Substitutions in an antibody Fv against a tetratricopeptide repeat protein

A helical arginine, approached by both antibody chains, is the most distinctive residue of this site on a tetratricopeptide repeat protein from Burkholderiaceae. Nothing here is measured in a laboratory: every structure and every outcome is a computational prediction.

Target sequence: MHMAMKLPEELTKDVYAYGAAGREAWKKGDIAEAEVNFTKAWEILPEPREQYDLAQSMTRGFVVFYRDTKQFDKAVHWLAEMKKAYGSGTGPDLTIGFLSGTVYFEAGDLDKSAEFFVPLYEQFGNRPFSGEDKKYLEFAKRASKGSK

Starting Fv: VH: EVKLHQSGAELVNPGASVKISCKAPGYLINISAIEWVKQRPGHGLEWIGEILAAFGIINYNEKFKDKATFTADTSSNTAYMQLSSLTSDDSAVYYCAKVPEFYWGQGTTVTVSS VL: DIELTQSPSSMYASLGERVTITCKASQDVDFFLNWFQQKPGKSPKTLIYHADNLGDGVPSRFSGSGSGQDYSLIISSLEFEDMGIYYCLQFYDDTLTFGGGTKLELK

This is the structural model for those sequences.
Amino acid sequence: MHMAMKLPEELTKDVYAYGAAGREAWKKGDIAEAEVNFTKAWEILPEPREQYDLAQSMTRGFVVFYRDTKQFDKAVHWLAEMKKAYGSGTGPDLTIGFLSGTVYFEAGDLDKSAEFFVPLYEQFGNRPFSGEDKKYLEFAKRASKGSK
Amino acid sequence: EVKLHQSGAELVNPGASVKISCKAPGYLINISAIEWVKQRPGHGLEWIGEILAAFGIINYNEKFKDKATFTADTSSNTAYMQLSSLTSDDSAVYYCAKVPEFYWGQGTTVTVSS
Amino acid sequence: DIELTQSPSSMYASLGERVTITCKASQDVDFFLNWFQQKPGKSPKTLIYHADNLGDGVPSRFSGSGSGQDYSLIISSLEFEDMGIYYCLQFYDDTLTFGGGTKLELK
Repeated sequence: MHMAMKLPEELTKDVYAYGAAGREAWKKGDIAEAEVNFTKAWEILPEPREQYDLAQSMTRGFVVFYRDTKQFDKAVHWLAEMKKAYGSGTGPDLTIGFLSGTVYFEAGDLDKSAEFFVPLYEQFGNRPFSGEDKKYLEFAKRASKGSK
Repeated sequence: EVKLHQSGAELVNPGASVKISCKAPGYLINISAIEWVKQRPGHGLEWIGEILAAFGIINYNEKFKDKATFTADTSSNTAYMQLSSLTSDDSAVYYCAKVPEFYWGQGTTVTVSS
Repeated sequence: DIELTQSPSSMYASLGERVTITCKASQDVDFFLNWFQQKPGKSPKTLIYHADNLGDGVPSRFSGSGSGQDYSLIISSLEFEDMGIYYCLQFYDDTLTFGGGTKLELK
């Protein structure tokens, strides 16, 4: 079955409320409170949590949160959870590949970042990088040329 | 093997709209870009725009921004192009193609009656 | 926008002849250049992708080469079924540009 499950409306409302509280805390610089609220939102999902449609956006949100707060071990953990939430589709997911590249780039593991960015650049050119910080595209270009 | 299947030919009145579908197998919409291309009789290929559903990215050729609208339904693995306010200049064959493999659809002929 | 200039715009060639069609980009497109063939009344068929990769089911007499701004499509030995119009395409940035086409006719 490839259809994601939906939460009841009442529980979905609670997930959004904790998500909003988490984003507000993050905006104020309270990283610990942001994490608490995001975790409460996630814990509303019954196990196995990855089967829910909200898990896709929530796992992506965790990756971005931990990347941008420099908690790279946690960002890597949530990349794995994101893969579970998106399922076992054929071929690599472009979004997960791009985010993986950004997490390893920000963590300073440039070899591993290139393993994700170079295939994206060589297959799609600038497109996956459009609207993102220019440093990622510039690195992907350099890494692609260095591998040739 | 990957095949793109487009909806059938359209005969429409001036001023109407038409929606062309482009169905791709499996997960291709989520890992590809879908390009839309116009070809008038006796003319070359003209890029209308593209949709990268996985990134939420839509790029239009400036010439077609007020003519074409792209959408995608990832659950049915189908991309759509709507053409609005049709005139005789819009009579053409319209193709979809997927990147990076560049498989083409069979084409959809749109004829705008006078 | 990145402009593509195809040469020649049309040509005649004999069976068995080596045919070369060129595509010059107005800027470096870093191998993001494809070639396709369109026969009369048919949809385009991809021959070469990413400058030099042969498309699925495409005969080995077709090849692509080039880098930067200068790319070529080569047919090593022309066959009757190769008549048609050939286009290059760049997809380096968030716009796509087609070349003007090269009409290949039997001499």

Binder residues are marked HC (heavy chain) or LC (light chain) and numbered sequentially along each chain; unmarked residues belong to the target. The arginine, R127, initially forms a salt bridge with HC E50 and hydrogen-bonds to the backbone of LC CDR3. Each design is compared with the parent sequence, the best found up to that point.

1. HC A54V enlarges a CDR2 alanine that rests on L94 and makes a backbone hydrogen bond with T95. Predicted binding shows no real difference, and the parent sequence stands. Valine keeps both contacts and also packs against T95, apparently to little benefit.

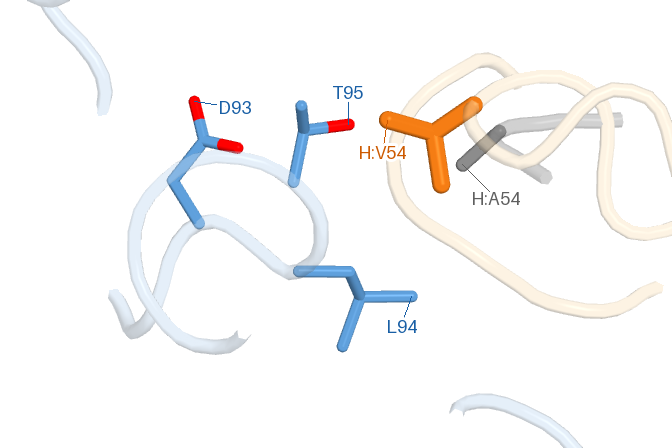
HC A54V beside target D93, L94 and T95, with the old side chain gray, the new one orange and the target's residues blue. The close-ups each come from a single predicted structure, whose polar contacts are dashed; some don't hold up in repeat predictions, and the text doesn't count them.

2. HC Y27N replaces a CDR1 tyrosine lying against T90. For this variant, binding probably persists unchanged, and the substitution is not kept. Asparagine only grazes Y86, and HC A54 leaves L94, which suggests that neither original contact contributes much.

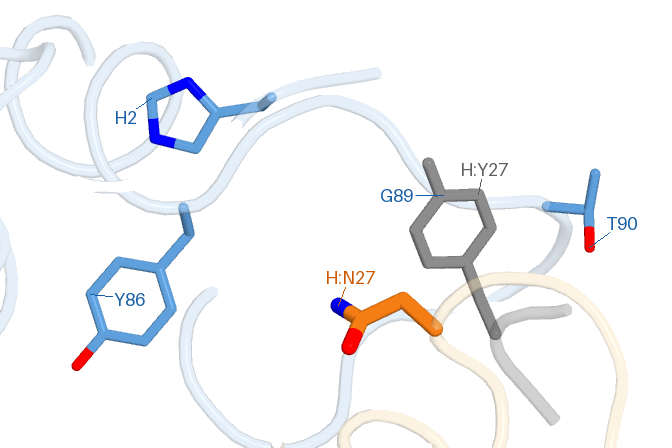
HC Y27N with target H2, Y86, G89 and T90.

3. HC A33L lengthens a CDR1 alanine that scarcely reaches F124. The result is a far better predicted binder, which becomes the parent sequence. Leucine packs against F124 and R127, HC E35 gains a salt bridge to R127, and HC L28 and I31 meet T90, while HC L52 leaves R127 and HC A54 leaves L94. The larger hydrophobic side chain plausibly fills a gap and holds the arginine where two glutamates can reach it.

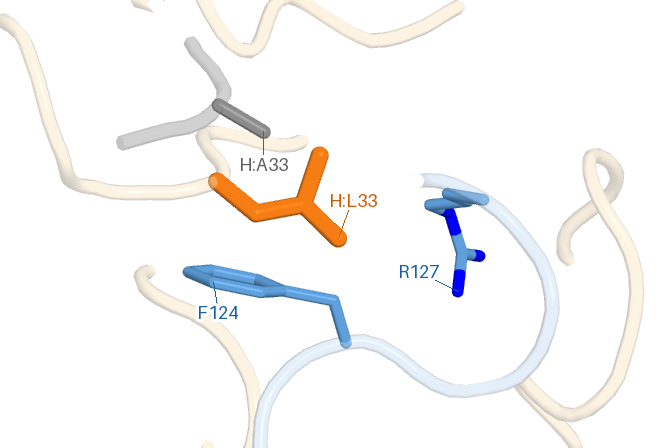
HC A33L with target F124 and R127.

4. HC V99A shortens a CDR3 valine in marginal contact with Q123. Put simply, the binder is expected to stick more tightly, and the substitution is carried forward. Alanine has no persistent contact with the target, so the contacts do not explain the gain.

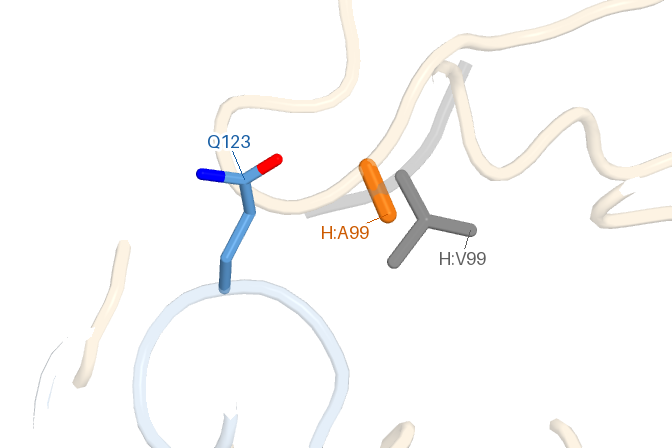
HC V99A near target Q123.

5. LC D93H exchanges a CDR3 aspartate whose backbone hydrogen-bonds to R127. The modelled interaction keeps roughly the strength of the parent sequence, which is retained. Histidine makes the same bond, so the acidic side chain seems dispensable when the main chain does the work.

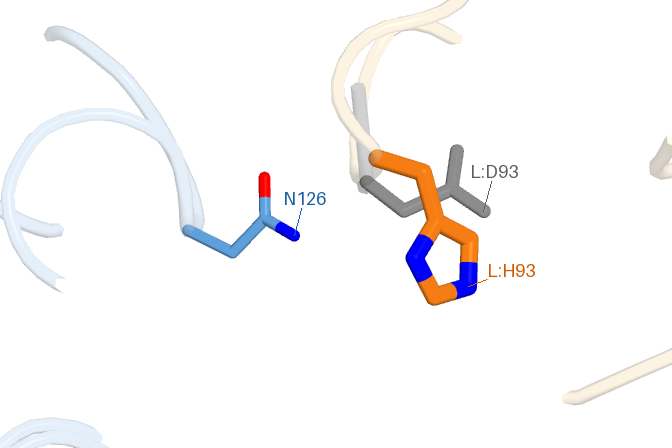
LC D93H near target N126.

6. HC I57Q puts a polar amide in place of a CDR2 isoleucine packed against R127. The predicted consequence for complex formation is a loss, and the design is set aside. Glutamine merely brushes R127 and S130. The pose shifts, with HC I31 leaving T90 and L94 for Y86, and HC L33 and L52 meeting L94. Arginine offers a hydrocarbon stem as well as a charge, and isoleucine probably suits that surface better.

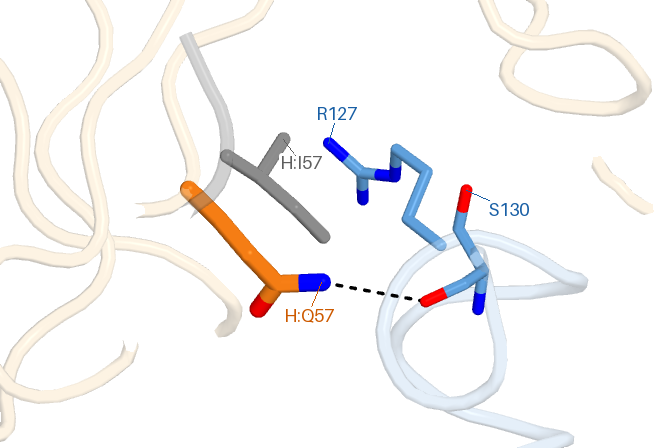
HC I57Q with target R127 and S130, the old binder laid onto the new pose.

7. HC F55G removes a CDR2 ring that packs among L94, T95, L120 and P128. Binding is predicted to deteriorate sharply, so the parent sequence stands. The Fv shifts, and the glycine backbone hydrogen-bonds to R60 while HC N30 bonds to Q56. These polar contacts apparently cannot replace a ring buried in a largely hydrophobic patch.

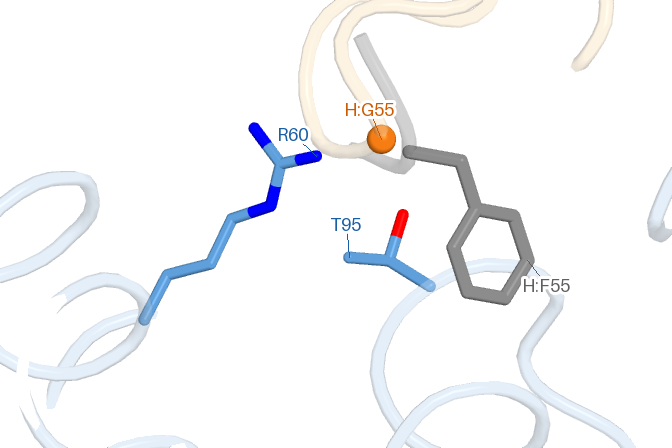
HC F55G with target R60 and T95, the old binder laid onto the new pose.

8. LC T95E introduces an acid at a CDR3 threonine on the fringe of R127. No appreciable change in binding is computed, and threonine stays. Glutamate is just as peripheral and forms no salt bridge, so a complementary charge seems of little use without the right geometry.

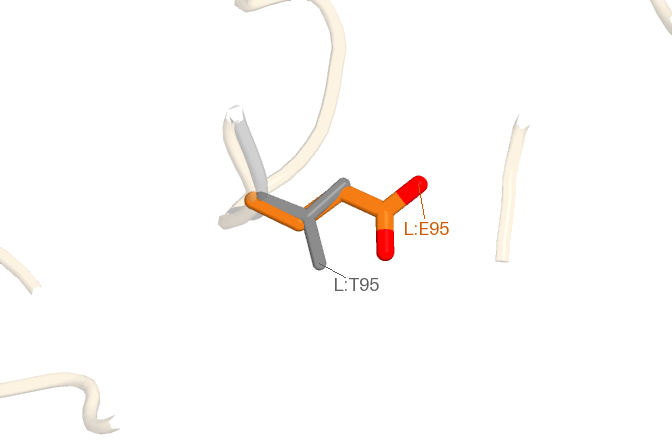
LC T95E, with no target residue close enough to be drawn.

9. LC D28W in CDR1 and LC G55M in CDR2 together replace two residues with no lasting target contact. The pair is predicted to make the binder hold more tightly, and both enter the parent sequence. Tryptophan packs against K141, while methionine stays off the target. LC D30 now packs on Y121, HC A54 regains L94, and HC I31 meets P92 as it and HC L28 leave T90. An indole lying along the lysine is a plausible cause, but neither substitution is tested alone.

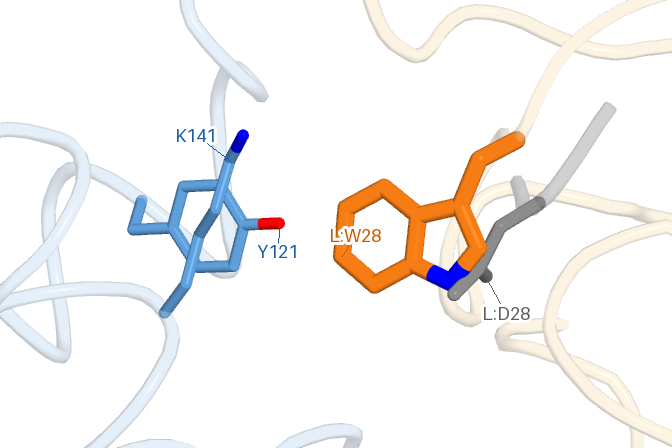
LC D28W with target Y121 and K141.

10. LC F91A truncates a CDR3 phenylalanine whose backbone hydrogen-bonds to R127. The modelled interaction loses strength against the parent sequence, and the substitution is dropped. Alanine hardly touches R127, and the HC E35 salt bridge disappears, as do heavy-chain contacts with P92 and L94, although LC F31 reaches K148. The ring may position the backbone that receives the arginine.

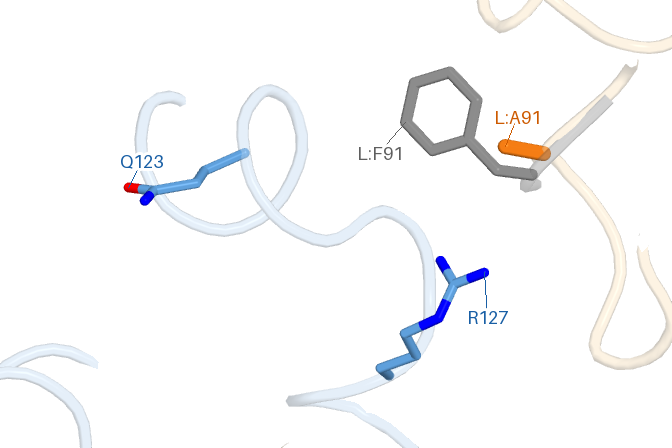
LC F91A with target Q123 and R127.

11. LC F91Q replaces the same phenylalanine, hydrogen-bonded to R127, with a polar residue. A large loss in complex formation is predicted, and phenylalanine remains. The hydrogen bond again vanishes, and heavy-chain contacts with P92, L94 and F98 are lost, while HC I31 returns to T90. Since neither alanine nor glutamine serves, the position probably needs hydrophobic bulk, with an amide perhaps adding a burial penalty.

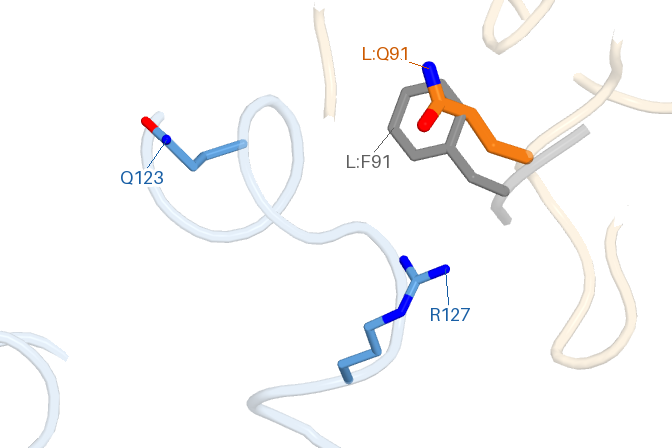
LC F91Q with target Q123 and R127.

12. HC F55A leaves a methyl group in place of the CDR2 ring, which now contacts L94, F98, L120 and P128. Predicted binding deteriorates greatly, and the design is discarded. The variant cannot be placed reliably on the target, so its contacts are unknown. Taken with glycine, this points to the missing ring more than to added backbone flexibility.

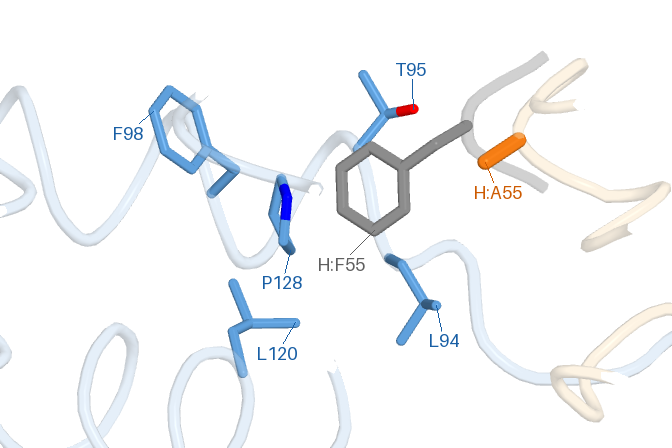
HC F55A with target L94, T95, F98, L120 and P128, the variant laid onto the earlier design's pose.

13. LC F31L exchanges a CDR1 ring spanning helical Y121 and E122 and loop residues S144, K145 and G146. This gives a worse predicted binder, and the parent sequence is kept. Leucine makes no stable target contact, LC W28 leaves K141, and LC D30 stops packing on Y121. Hydrophobicity alone seems insufficient; a broad, flat ring probably bridges helix and loop better.

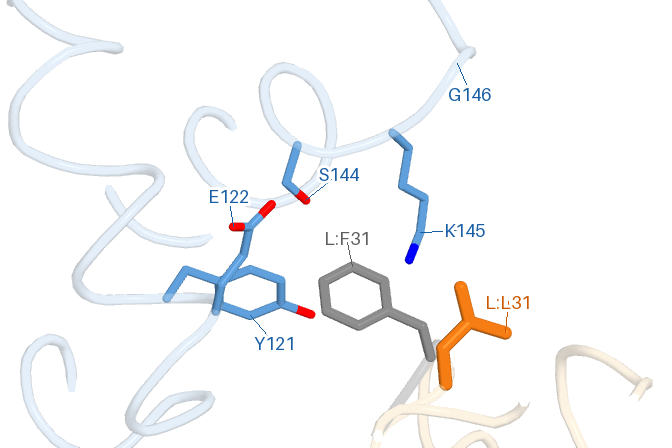
LC F31L with target Y121, E122, S144, K145 and G146.

14. HC A54V is revisited in the current parent sequence, where the alanine rests on L94. The binder is expected to stick much as before, and alanine stays. Valine packs against G91 and L94, and LC D94 gains a backbone hydrogen bond with N126, but HC I31 loses P92 and HC F55 loses F98. These changes may offset one another.

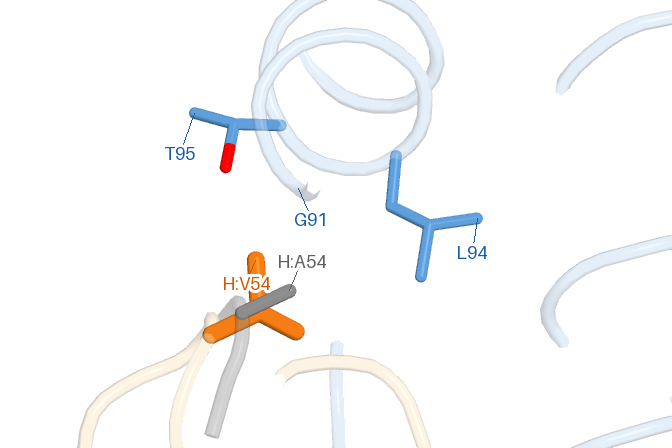
HC A54V with target G91, L94 and T95.

The best design overall is design 9, carrying HC A33L, HC V99A, LC D28W and LC G55M. It is predicted to bind far better than the starting Fv, although its modelled interface is only moderately confident.

Final Fv: VH: EVKLHQSGAELVNPGASVKISCKAPGYLINISLIEWVKQRPGHGLEWIGEILAAFGIINYNEKFKDKATFTADTSSNTAYMQLSSLTSDDSAVYYCAKAPEFYWGQGTTVTVSS VL: DIELTQSPSSMYASLGERVTITCKASQWVDFFLNWFQQKPGKSPKTLIYHADNLMDGVPSRFSGSGSGQDYSLIISSLEFEDMGIYYCLQFYDDTLTFGGGTKLELK

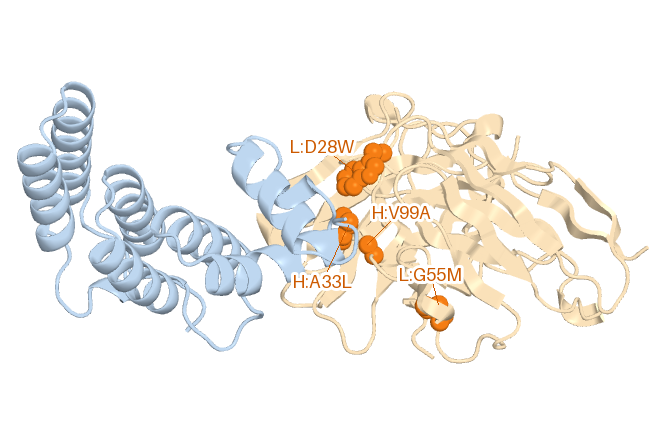
The final complex, with the target pale blue, the binder pale orange and the side chains that differ from the start as orange spheres.

The predictions favor a binder that surrounds R127 with both charge and hydrophobic packing: glutamates at HC 35 and 50, leucine at HC 33, which also covers F124, isoleucine at HC 57, and LC CDR3 backbone hydrogen bonds, apparently supported by phenylalanine at LC 91. They also favor two aromatic anchors, HC F55 in the patch formed by L94, F98, L120 and P128, and LC F31 between Y121 and the S144–G146 loop. Alanine is preferred to valine at HC 99, and LC W28 against K141 is supported only in combination with LC M55. HC 27, HC 54, LC 93 and LC 95 tolerate the substitutions tried. The changes to avoid, on these predictions, are small residues at HC 55 or LC 91, glutamine at HC 57 or LC 91, and leucine in place of the ring at LC 31.